# Substitutions in a minibinder against UPF0102 protein BVG79_00261

The target was UPF0102 protein BVG79_00261 from Rhodobacterales.

Target sequence: MTNGLRNTLQGAAAEDAVLRHYQALGANLLHRRWRGAGAEIDLILQHADLTLFVEVKSAPTFDRAAFALSPAQAQRIIRAADSYMAGRLQPTRLDLALVDGQGHVRVIENAFFI

Starting binder sequence: MTEEERKRLEEFVKAFGTMLNEFEQKLREAEEGGGDDEEEIIRLFNELVSFLRIIFAIYKLAIERDDND

Computed backbone of the complex, before any changes:
Amino acid sequence: MTNGLRNTLQGAAAEDAVLRHYQALGANLLHRRWRGAGAEIDLILQHADLTLFVEVKSAPTFDRAAFALSPAQAQRIIRAADSYMAGRLQPTRLDLALVDGQGHVRVIENAFFI
Amino acid sequence: MTEEERKRLEEFVKAFGTMLNEFEQKLREAEEGGGDDEEEIIRLFNELVSFLRIIFAIYKLAIERDDND
């Protein structure tokens, strides 16, 4: 198995762990790897009236996962989330979800303001 | 904090400064009766807040790691 395929499988596992985290809190999946406005949003979920946008980062440690986010990526994600809402008035939140090497999930809620 | 982490944080701070300059310019234009930039001003404000939150969150994680060491 090549490193590219292994990294893809590890990324999918991290997204699954994050999805399960939110589903345990009562959120429902709307989209996975949604593309718009030149960016890709890893997870879009609905919890009651709240539309949740989640960027997933994984690394051996939480701090390394957080530092993997670049300013350019952050800007594109914010714009993509805004585009997805297209003027709808529903409450939104944009979270940064971190996954460590053991699969533990830590969420920085509202890491992006939209 | 590693050198890579410091570089990434500096990138966010530089991007924030650039957006702040653009925001200030748009505010001055609106005050001078420059017209119809309200939507762009709101967008710039939201991006500024987002970058500030990210800077604080990342910095807090770096401090938390160092304090546990």
């Amino acid at each position: 198995m090549t490193n590219g395929l292994r990294n893809t499988l590890q990324g999918a596992a991290a997204e699954d762990a994050v999805l399960r985290h939110y589903q345990a809190l009562g959120a429902n999946l709307l989209h996975r790897r949604w593309r718009g406005a030149g960016a890709e949003i890893d997870l879009i979920l609905q919890h009651a009236d709240l539309t949740l946008f989640v960027e997933v980062k994984s690394a051996p440690t939480f701090d390394r996962a957080a530092f993997a986010l670049s300013p350019a990526q952050a800007q594109r994600i914010i714009r993509a989330a805004d585009s997805y809402m297209a003027g709808r008035l529903q409450p939104t939140r944009l979270d940064l979800a971190l996954v460590d090497g053991q699969g533990h999930v830590r969420v920085i809620e509202n890491a992006f303001f939209i | 904090m590693t050198e890579e982490e410091r570089k990434r944080l500096e990138e966010f701070v530089k991007a924030f400064g650039t957006m702040l300059n653009e925001f200030e310019q748009k505010l001055r234009e609106a005050e001078e009766g420059g017209g119809d930039d309200e939507e762009e001003i709101i967008r710039l404000f939201n991006e500024l807040v987002s970058f500030l939150r990210i800077i604080f969150a990342i910095y807090k994680l770096a401090i938390e790691r160092d304090d546990n060491d």

All structures and binding effects were computed from predicted interfaces, not measured.

## p.Arg43Leu

Arg43, in binder helix 2, lay near the like-charged target Arg79. With p.Arg43Leu adopted, the target was predicted to be held more tightly. Leu43 packed against target Arg79 and Asp82, while target Phe113 gained packing from binder Phe45 and lost it from binder Ser50. Relief of charge repulsion probably contributed. This design became the template, the best so far and the basis for further substitutions.

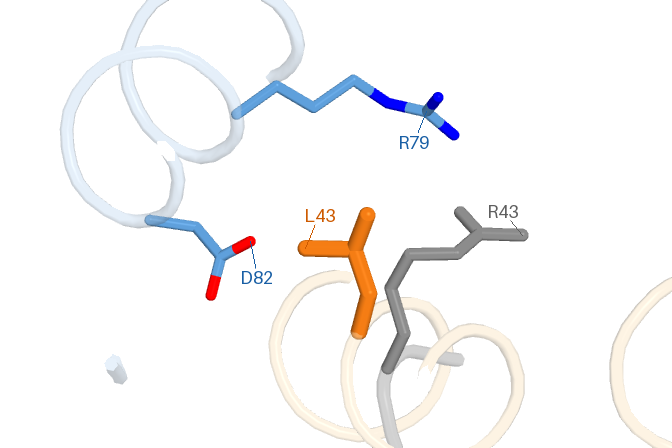
The p.Arg43Leu site, with the old side chain gray, the new one orange, and target Arg79 and Asp82 blue. These views use one predicted model apiece and draw its polar contacts as dashes; the description keeps to bonds found in a majority of the models.

## p.Ala62Val

Ala62, in binder helix 2, touched target Phe67. The variant's modelled grip was about as tight as before. Valine met the same ring, apparently gaining little from its extra bulk, and was not kept.

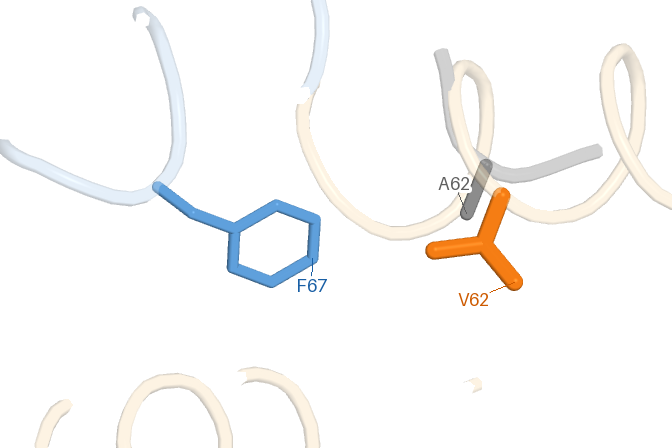
The p.Ala62Val site with target Phe67.

## p.Ser50Thr

Ser50, in binder helix 2, sat against target Ile78 and Phe112 and hydrogen-bonded to the target Phe113 backbone. When evaluated, p.Ser50Thr greatly hurt predicted binding. No reliable bound arrangement emerged. Threonine retains a hydroxyl, so its added methyl group may have crowded a tight site. Serine stayed.

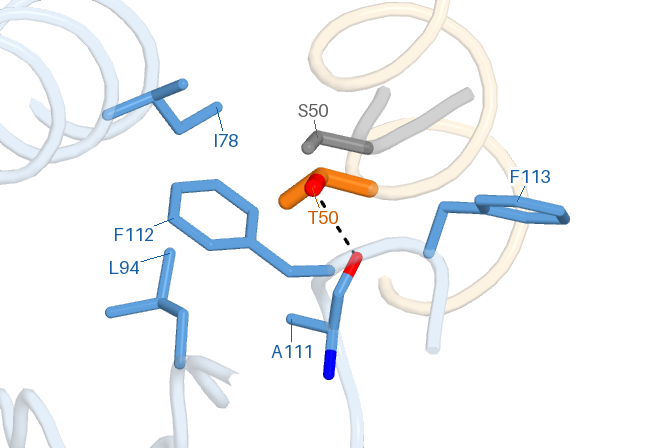
The p.Ser50Thr site with target Ile78, Phe112 and Phe113.

## p.Ile54Thr

Ile54, in binder helix 2, contacted target Leu69 and Phe112. The variant was expected to bind far less avidly than the template and was dropped. Its placement was uncertain, but a smaller, polar side chain probably suited these hydrophobic partners poorly.

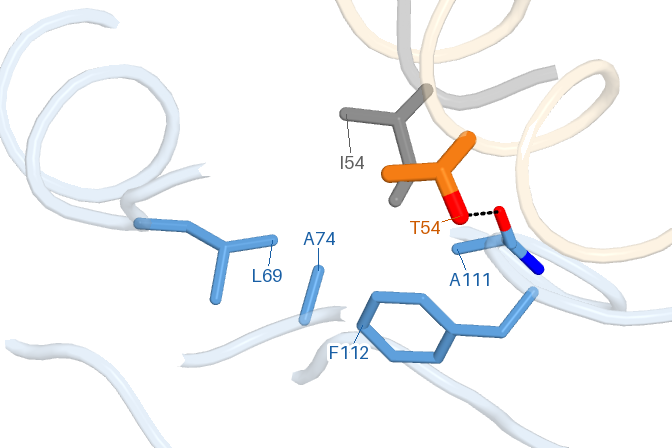
The p.Ile54Thr site with target Leu69 and Phe112.

## p.Phe12Met

Phe12, in binder helix 1, rested on target Leu69, Ser70, Pro71 and Ala74. With p.Phe12Met in place, the binder fell far below the template in predicted binding. The complex could not be modelled reliably. Flexible methionine may have been a poor replacement for a broad, rigid ring, and phenylalanine stayed.

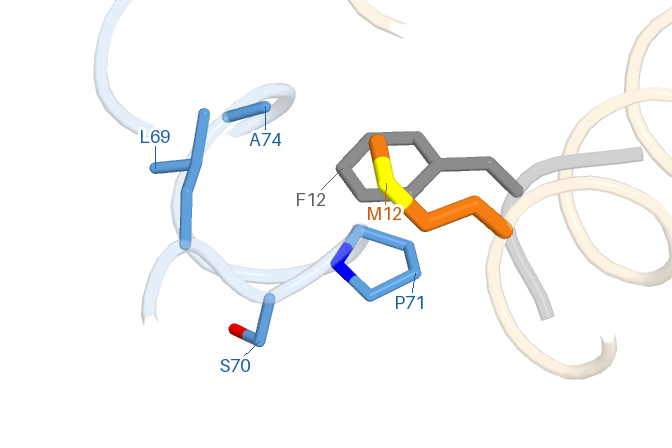
The p.Phe12Met site with target Leu69, Ser70, Pro71 and Ala74.

## p.Glu39Lys and p.Ser50Thr

In binder helix 2, Glu39 had no consistent partner, whereas Ser50 engaged target Ile78, Phe112 and Phe113. With both substitutions adopted, the target was predicted to be held more weakly. The binding geometry was uncertain, and neither was kept. The loss was milder than with p.Ser50Thr alone, but no contact explained the difference.

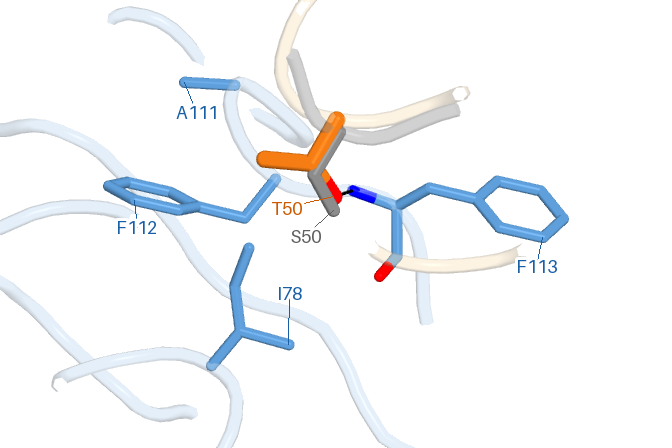
The p.Ser50Thr site with target Ile78, Ala111, Phe112 and Phe113.

## p.Leu43Ile

Leu43, in binder helix 2, lay against target Arg79 and Asp82. The variant's computed grip was looser than before. Ile43 only grazed target Asp82, suggesting that branching nearer the backbone reduced its reach. Shape therefore seemed to matter here as well as charge, and leucine stayed.

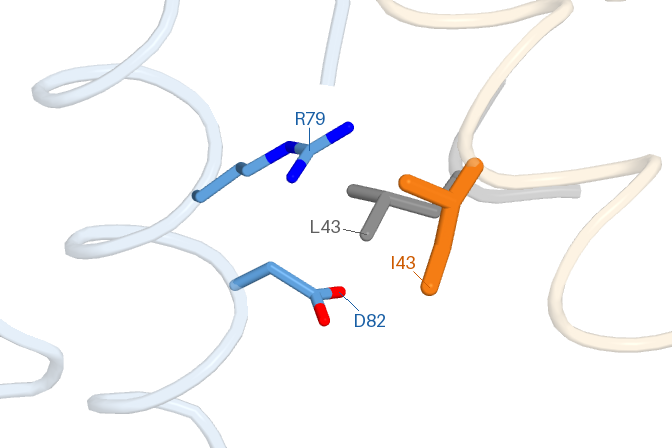
The p.Leu43Ile site with target Arg79 and Asp82.

## p.Arg8Val

Arg8, in binder helix 1, hydrogen-bonded to the backbone of target Phe67, Ala68 and Leu69 and packed along that stretch to Ser70. On evaluation, p.Arg8Val neither helped nor hurt predicted binding appreciably. Val8 touched only target Phe67. Binder Asn46 gained contact with target Ile114, while binder Phe45 left target Phe113. The hydrogen bonds may have offered little net benefit, although the template kept arginine.

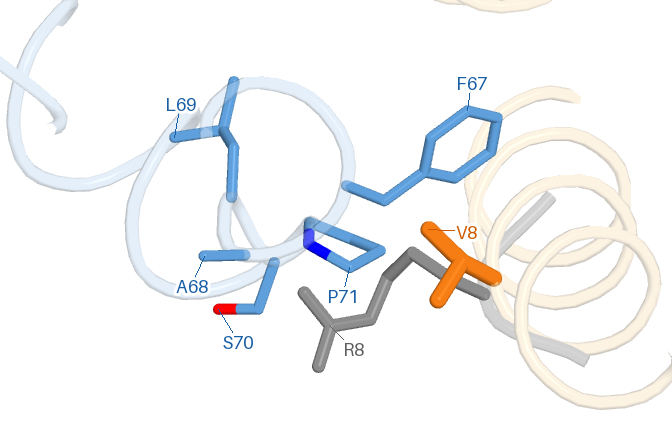
The p.Arg8Val site with target Phe67 through Pro71.

## p.Ser50Ile and p.Leu61Phe

In binder helix 2, Ser50 met target Ile78, Phe112 and Phe113, and Leu61 brushed target Ala66, Leu98, Arg106 and Ile108. The variant was expected to bind far less avidly than the template and was discarded. No dependable complex emerged. Added bulk and a lost hydroxyl at position 50 offered a plausible cause, but neither substitution was tested alone.

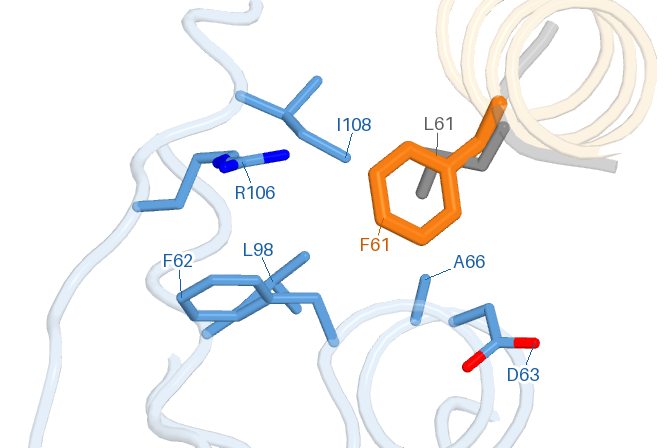
The p.Leu61Phe site with target Ala66, Leu98, Arg106 and Ile108.

## p.Leu9Ile and p.Leu61Ile

Leu9, in binder helix 1, lacked a stable target contact, and Leu61, in helix 2, only skimmed target Ala66, Leu98, Arg106 and Ile108. With both isoleucines in place, the binder was predicted to outperform the template. Ile9 reached target Phe67, and Ile61 settled against target Asp63. Altered branching may have improved the fit to this target helix, though neither substitution could be credited separately. Both were carried forward.

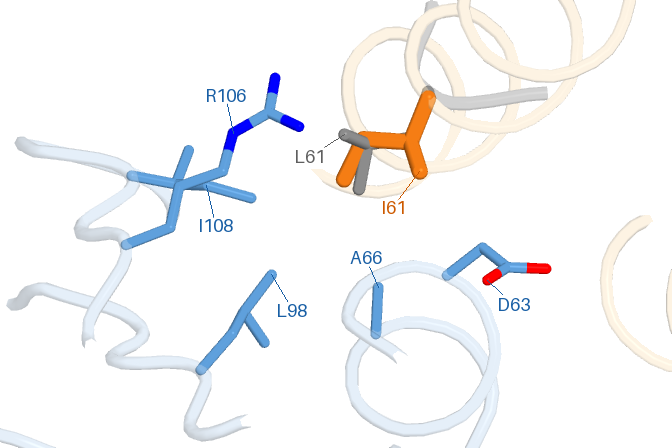
The p.Leu61Ile site with target Asp63, Ala66, Leu98, Arg106 and Ile108.

## p.Phe12Leu and p.Phe45Tyr

Binder Phe12 covered target Leu69 to Pro71 and Ala74, while Phe45, in binder helix 2, touched target Phe113. With this pair adopted, the target was predicted to be held far more weakly. The binder could not be placed with confidence. Either the lost ring or the added hydroxyl could have disturbed packing, and the template stood.

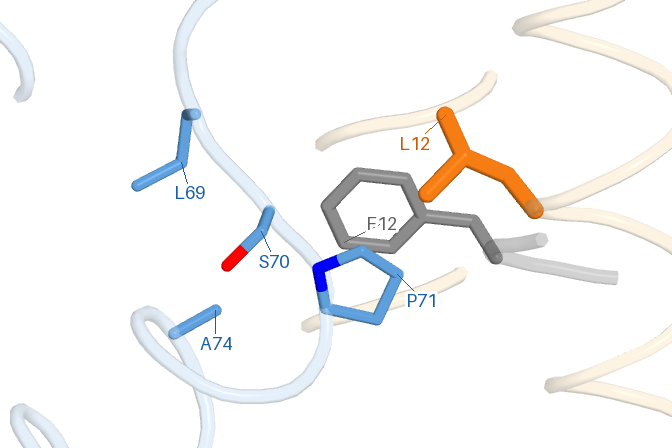
The p.Phe12Leu site with target Leu69, Ser70, Pro71 and Ala74.

## p.Ser50Thr

In the current template, binder Ser50 still touched target Ile78 and Phe112 and bonded to the Phe113 backbone. The variant's modelled grip was far looser than before. Thr50 retained only target Ile78. Binder Leu43 also lost its packing with target Arg79, and binder Glu47 its hydrogen bond and packing with target Gln75. The extra methyl group may have displaced helix 2, and serine again stayed.

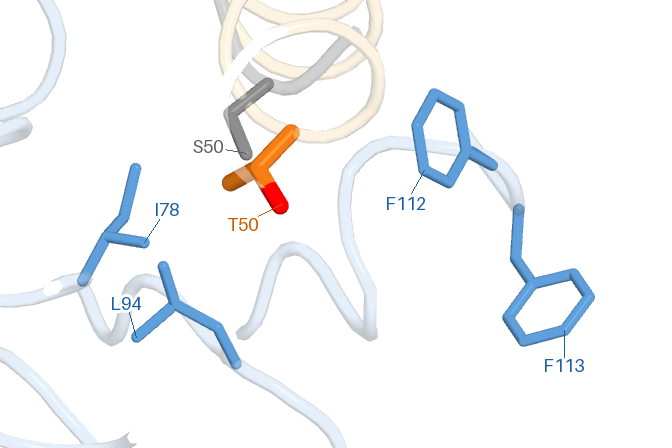
The p.Ser50Thr site with target Ile78, Leu94, Phe112 and Phe113.

## p.Glu5Leu and p.Leu44Phe

Glu5, in binder helix 1, touched target Phe67 near the like-charged target Asp63, and Leu44, in binder helix 2, grazed target Arg79. Evaluated together, the substitutions greatly hurt predicted binding and were dropped. Leu5 still met target Phe67, and Phe44 remained marginal. Binder Glu4 and Asn46 gained contacts with target Phe67 and Ile114, but binder Ile9, Phe12 and Phe45 lost target Phe67, Ala74 and Phe113, respectively. This rearrangement, attributable to neither substitution alone, apparently outweighed any relief of repulsion.

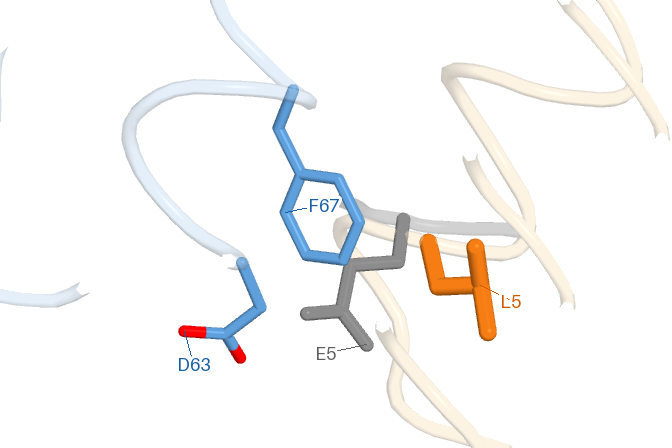
The p.Glu5Leu site with target Asp63 and Phe67.

## p.Phe12Met

Binder Phe12 still lay across target Leu69, Ser70, Pro71 and Ala74. The p.Phe12Met variant was expected to bind far less avidly than the current template and was not kept. Its bound position was again unresolved, consistent with a need for the ring in both backgrounds.

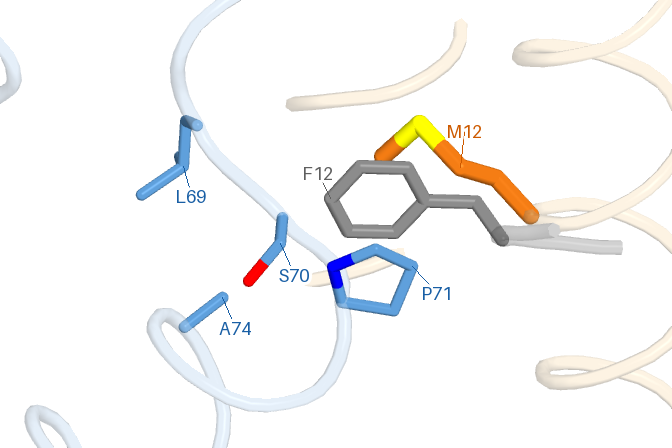
The p.Phe12Met site with target Leu69, Ser70, Pro71 and Ala74.

## p.Arg8Val and p.Ile61Phe

Binder Arg8 bonded to the target backbone from Phe67 to Leu69, and binder Ile61 touched target Asp63. With both substitutions in place, the binder was predicted to underperform the template, which was retained. Val8 kept only target Phe67, while Phe61 spread over target Phe62, Asp63, Ala66, Leu98 and Arg106. Binder Arg53 lost its packing with target Phe113. The earlier neutrality of p.Arg8Val hinted that the bulky ring fitted poorly despite its wider contacts, but that result came from a different template.

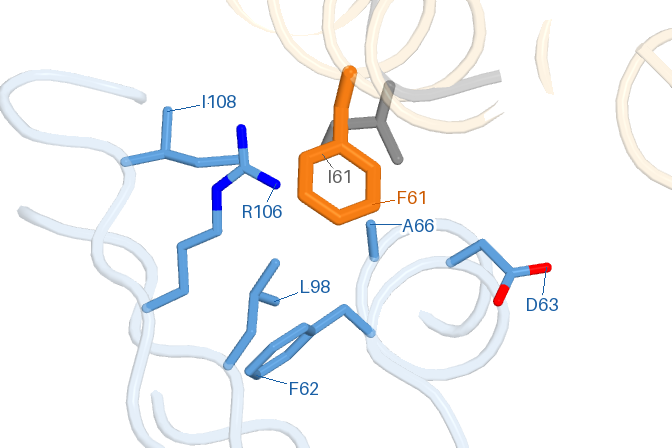
The p.Ile61Phe site with target Phe62, Asp63, Ala66, Leu98 and Arg106.

## p.Ile58Leu

Ile58, in binder helix 2, contacted target Ala66 and Phe67. With p.Ile58Leu adopted, the target was predicted to be held more tightly, and this design became the template. Leu58 kept the same partners, while binder Ala62 lost target Phe67 and binder Glu64 lost its salt bridge to target Arg106. These contacts did not explain the gain, although leucine's shape or greater helix propensity may have helped.

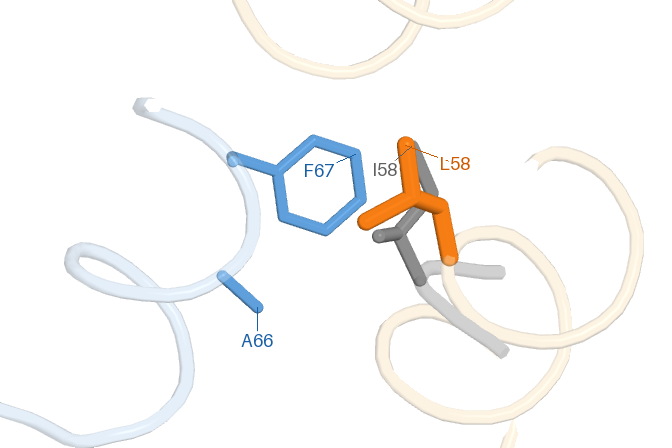
The p.Ile58Leu site with target Ala66 and Phe67.

## p.Phe12Leu

Binder Phe12 continued to span target Leu69, Ser70, Pro71 and Ala74. The variant's computed grip was far looser than before, and it was discarded. Leu12 reached only target Pro71, and binder Glu47 lost its packing with target Gln75. Leucine probably could not cover the surface that the ring had occupied.

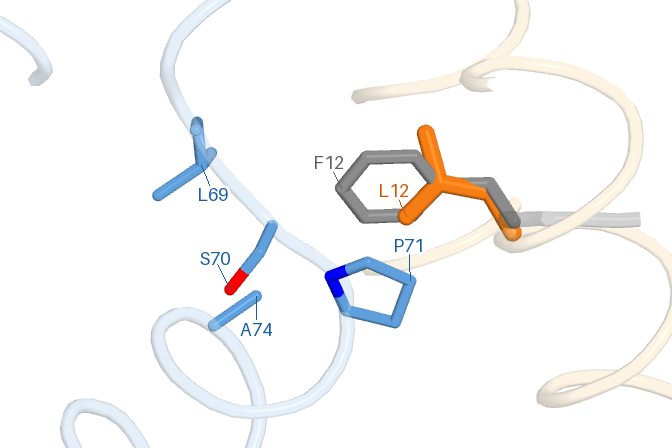
The p.Phe12Leu site with target Leu69, Ser70, Pro71 and Ala74.

## p.Leu9Ile, p.Arg43Leu, p.Ile58Leu and p.Leu61Ile combined

The best design carried these four substitutions. It was predicted to bind far better than the starting binder, with a confidently modelled interface.

Final binder sequence: MTEEERKRIEEFVKAFGTMLNEFEQKLREAEEGGGDDEEEIILLFNELVSFLRIIFALYKIAIERDDND

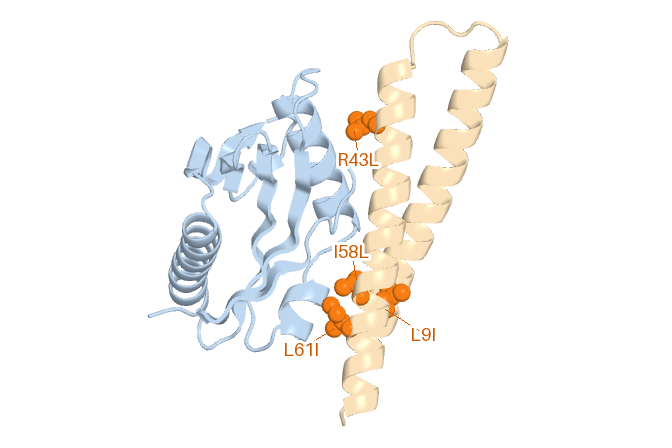
The final complex, with the target pale blue, the binder pale orange, and side chains differing from the start as orange spheres.

The predictions favored an aromatic ring at binder position 12 against the target Leu69 to Ala74 segment, a small hydrogen-bonding serine at 50 beside the target Phe113 backbone, and a hydrophobic isoleucine at 54 against target Leu69 and Phe112. Around these, they favored leucine at 43 facing target Arg79, leucine at 58 on target Ala66 and Phe67, and isoleucines at 9 and 61, tested as a pair, near target Phe67 and Asp63. Salt bridges from binder Glu47 to target Arg79 and from binder Arg65 to target Asp63 persisted but were not tested.

Valine was tolerated individually at binder positions 8 and 62. The predictions argued against methionine or leucine at 12, threonine at 50 or 54, and arginine or isoleucine at 43. Phenylalanine at 44 or 61 appeared only in designs with weaker predicted binding, though always alongside another substitution.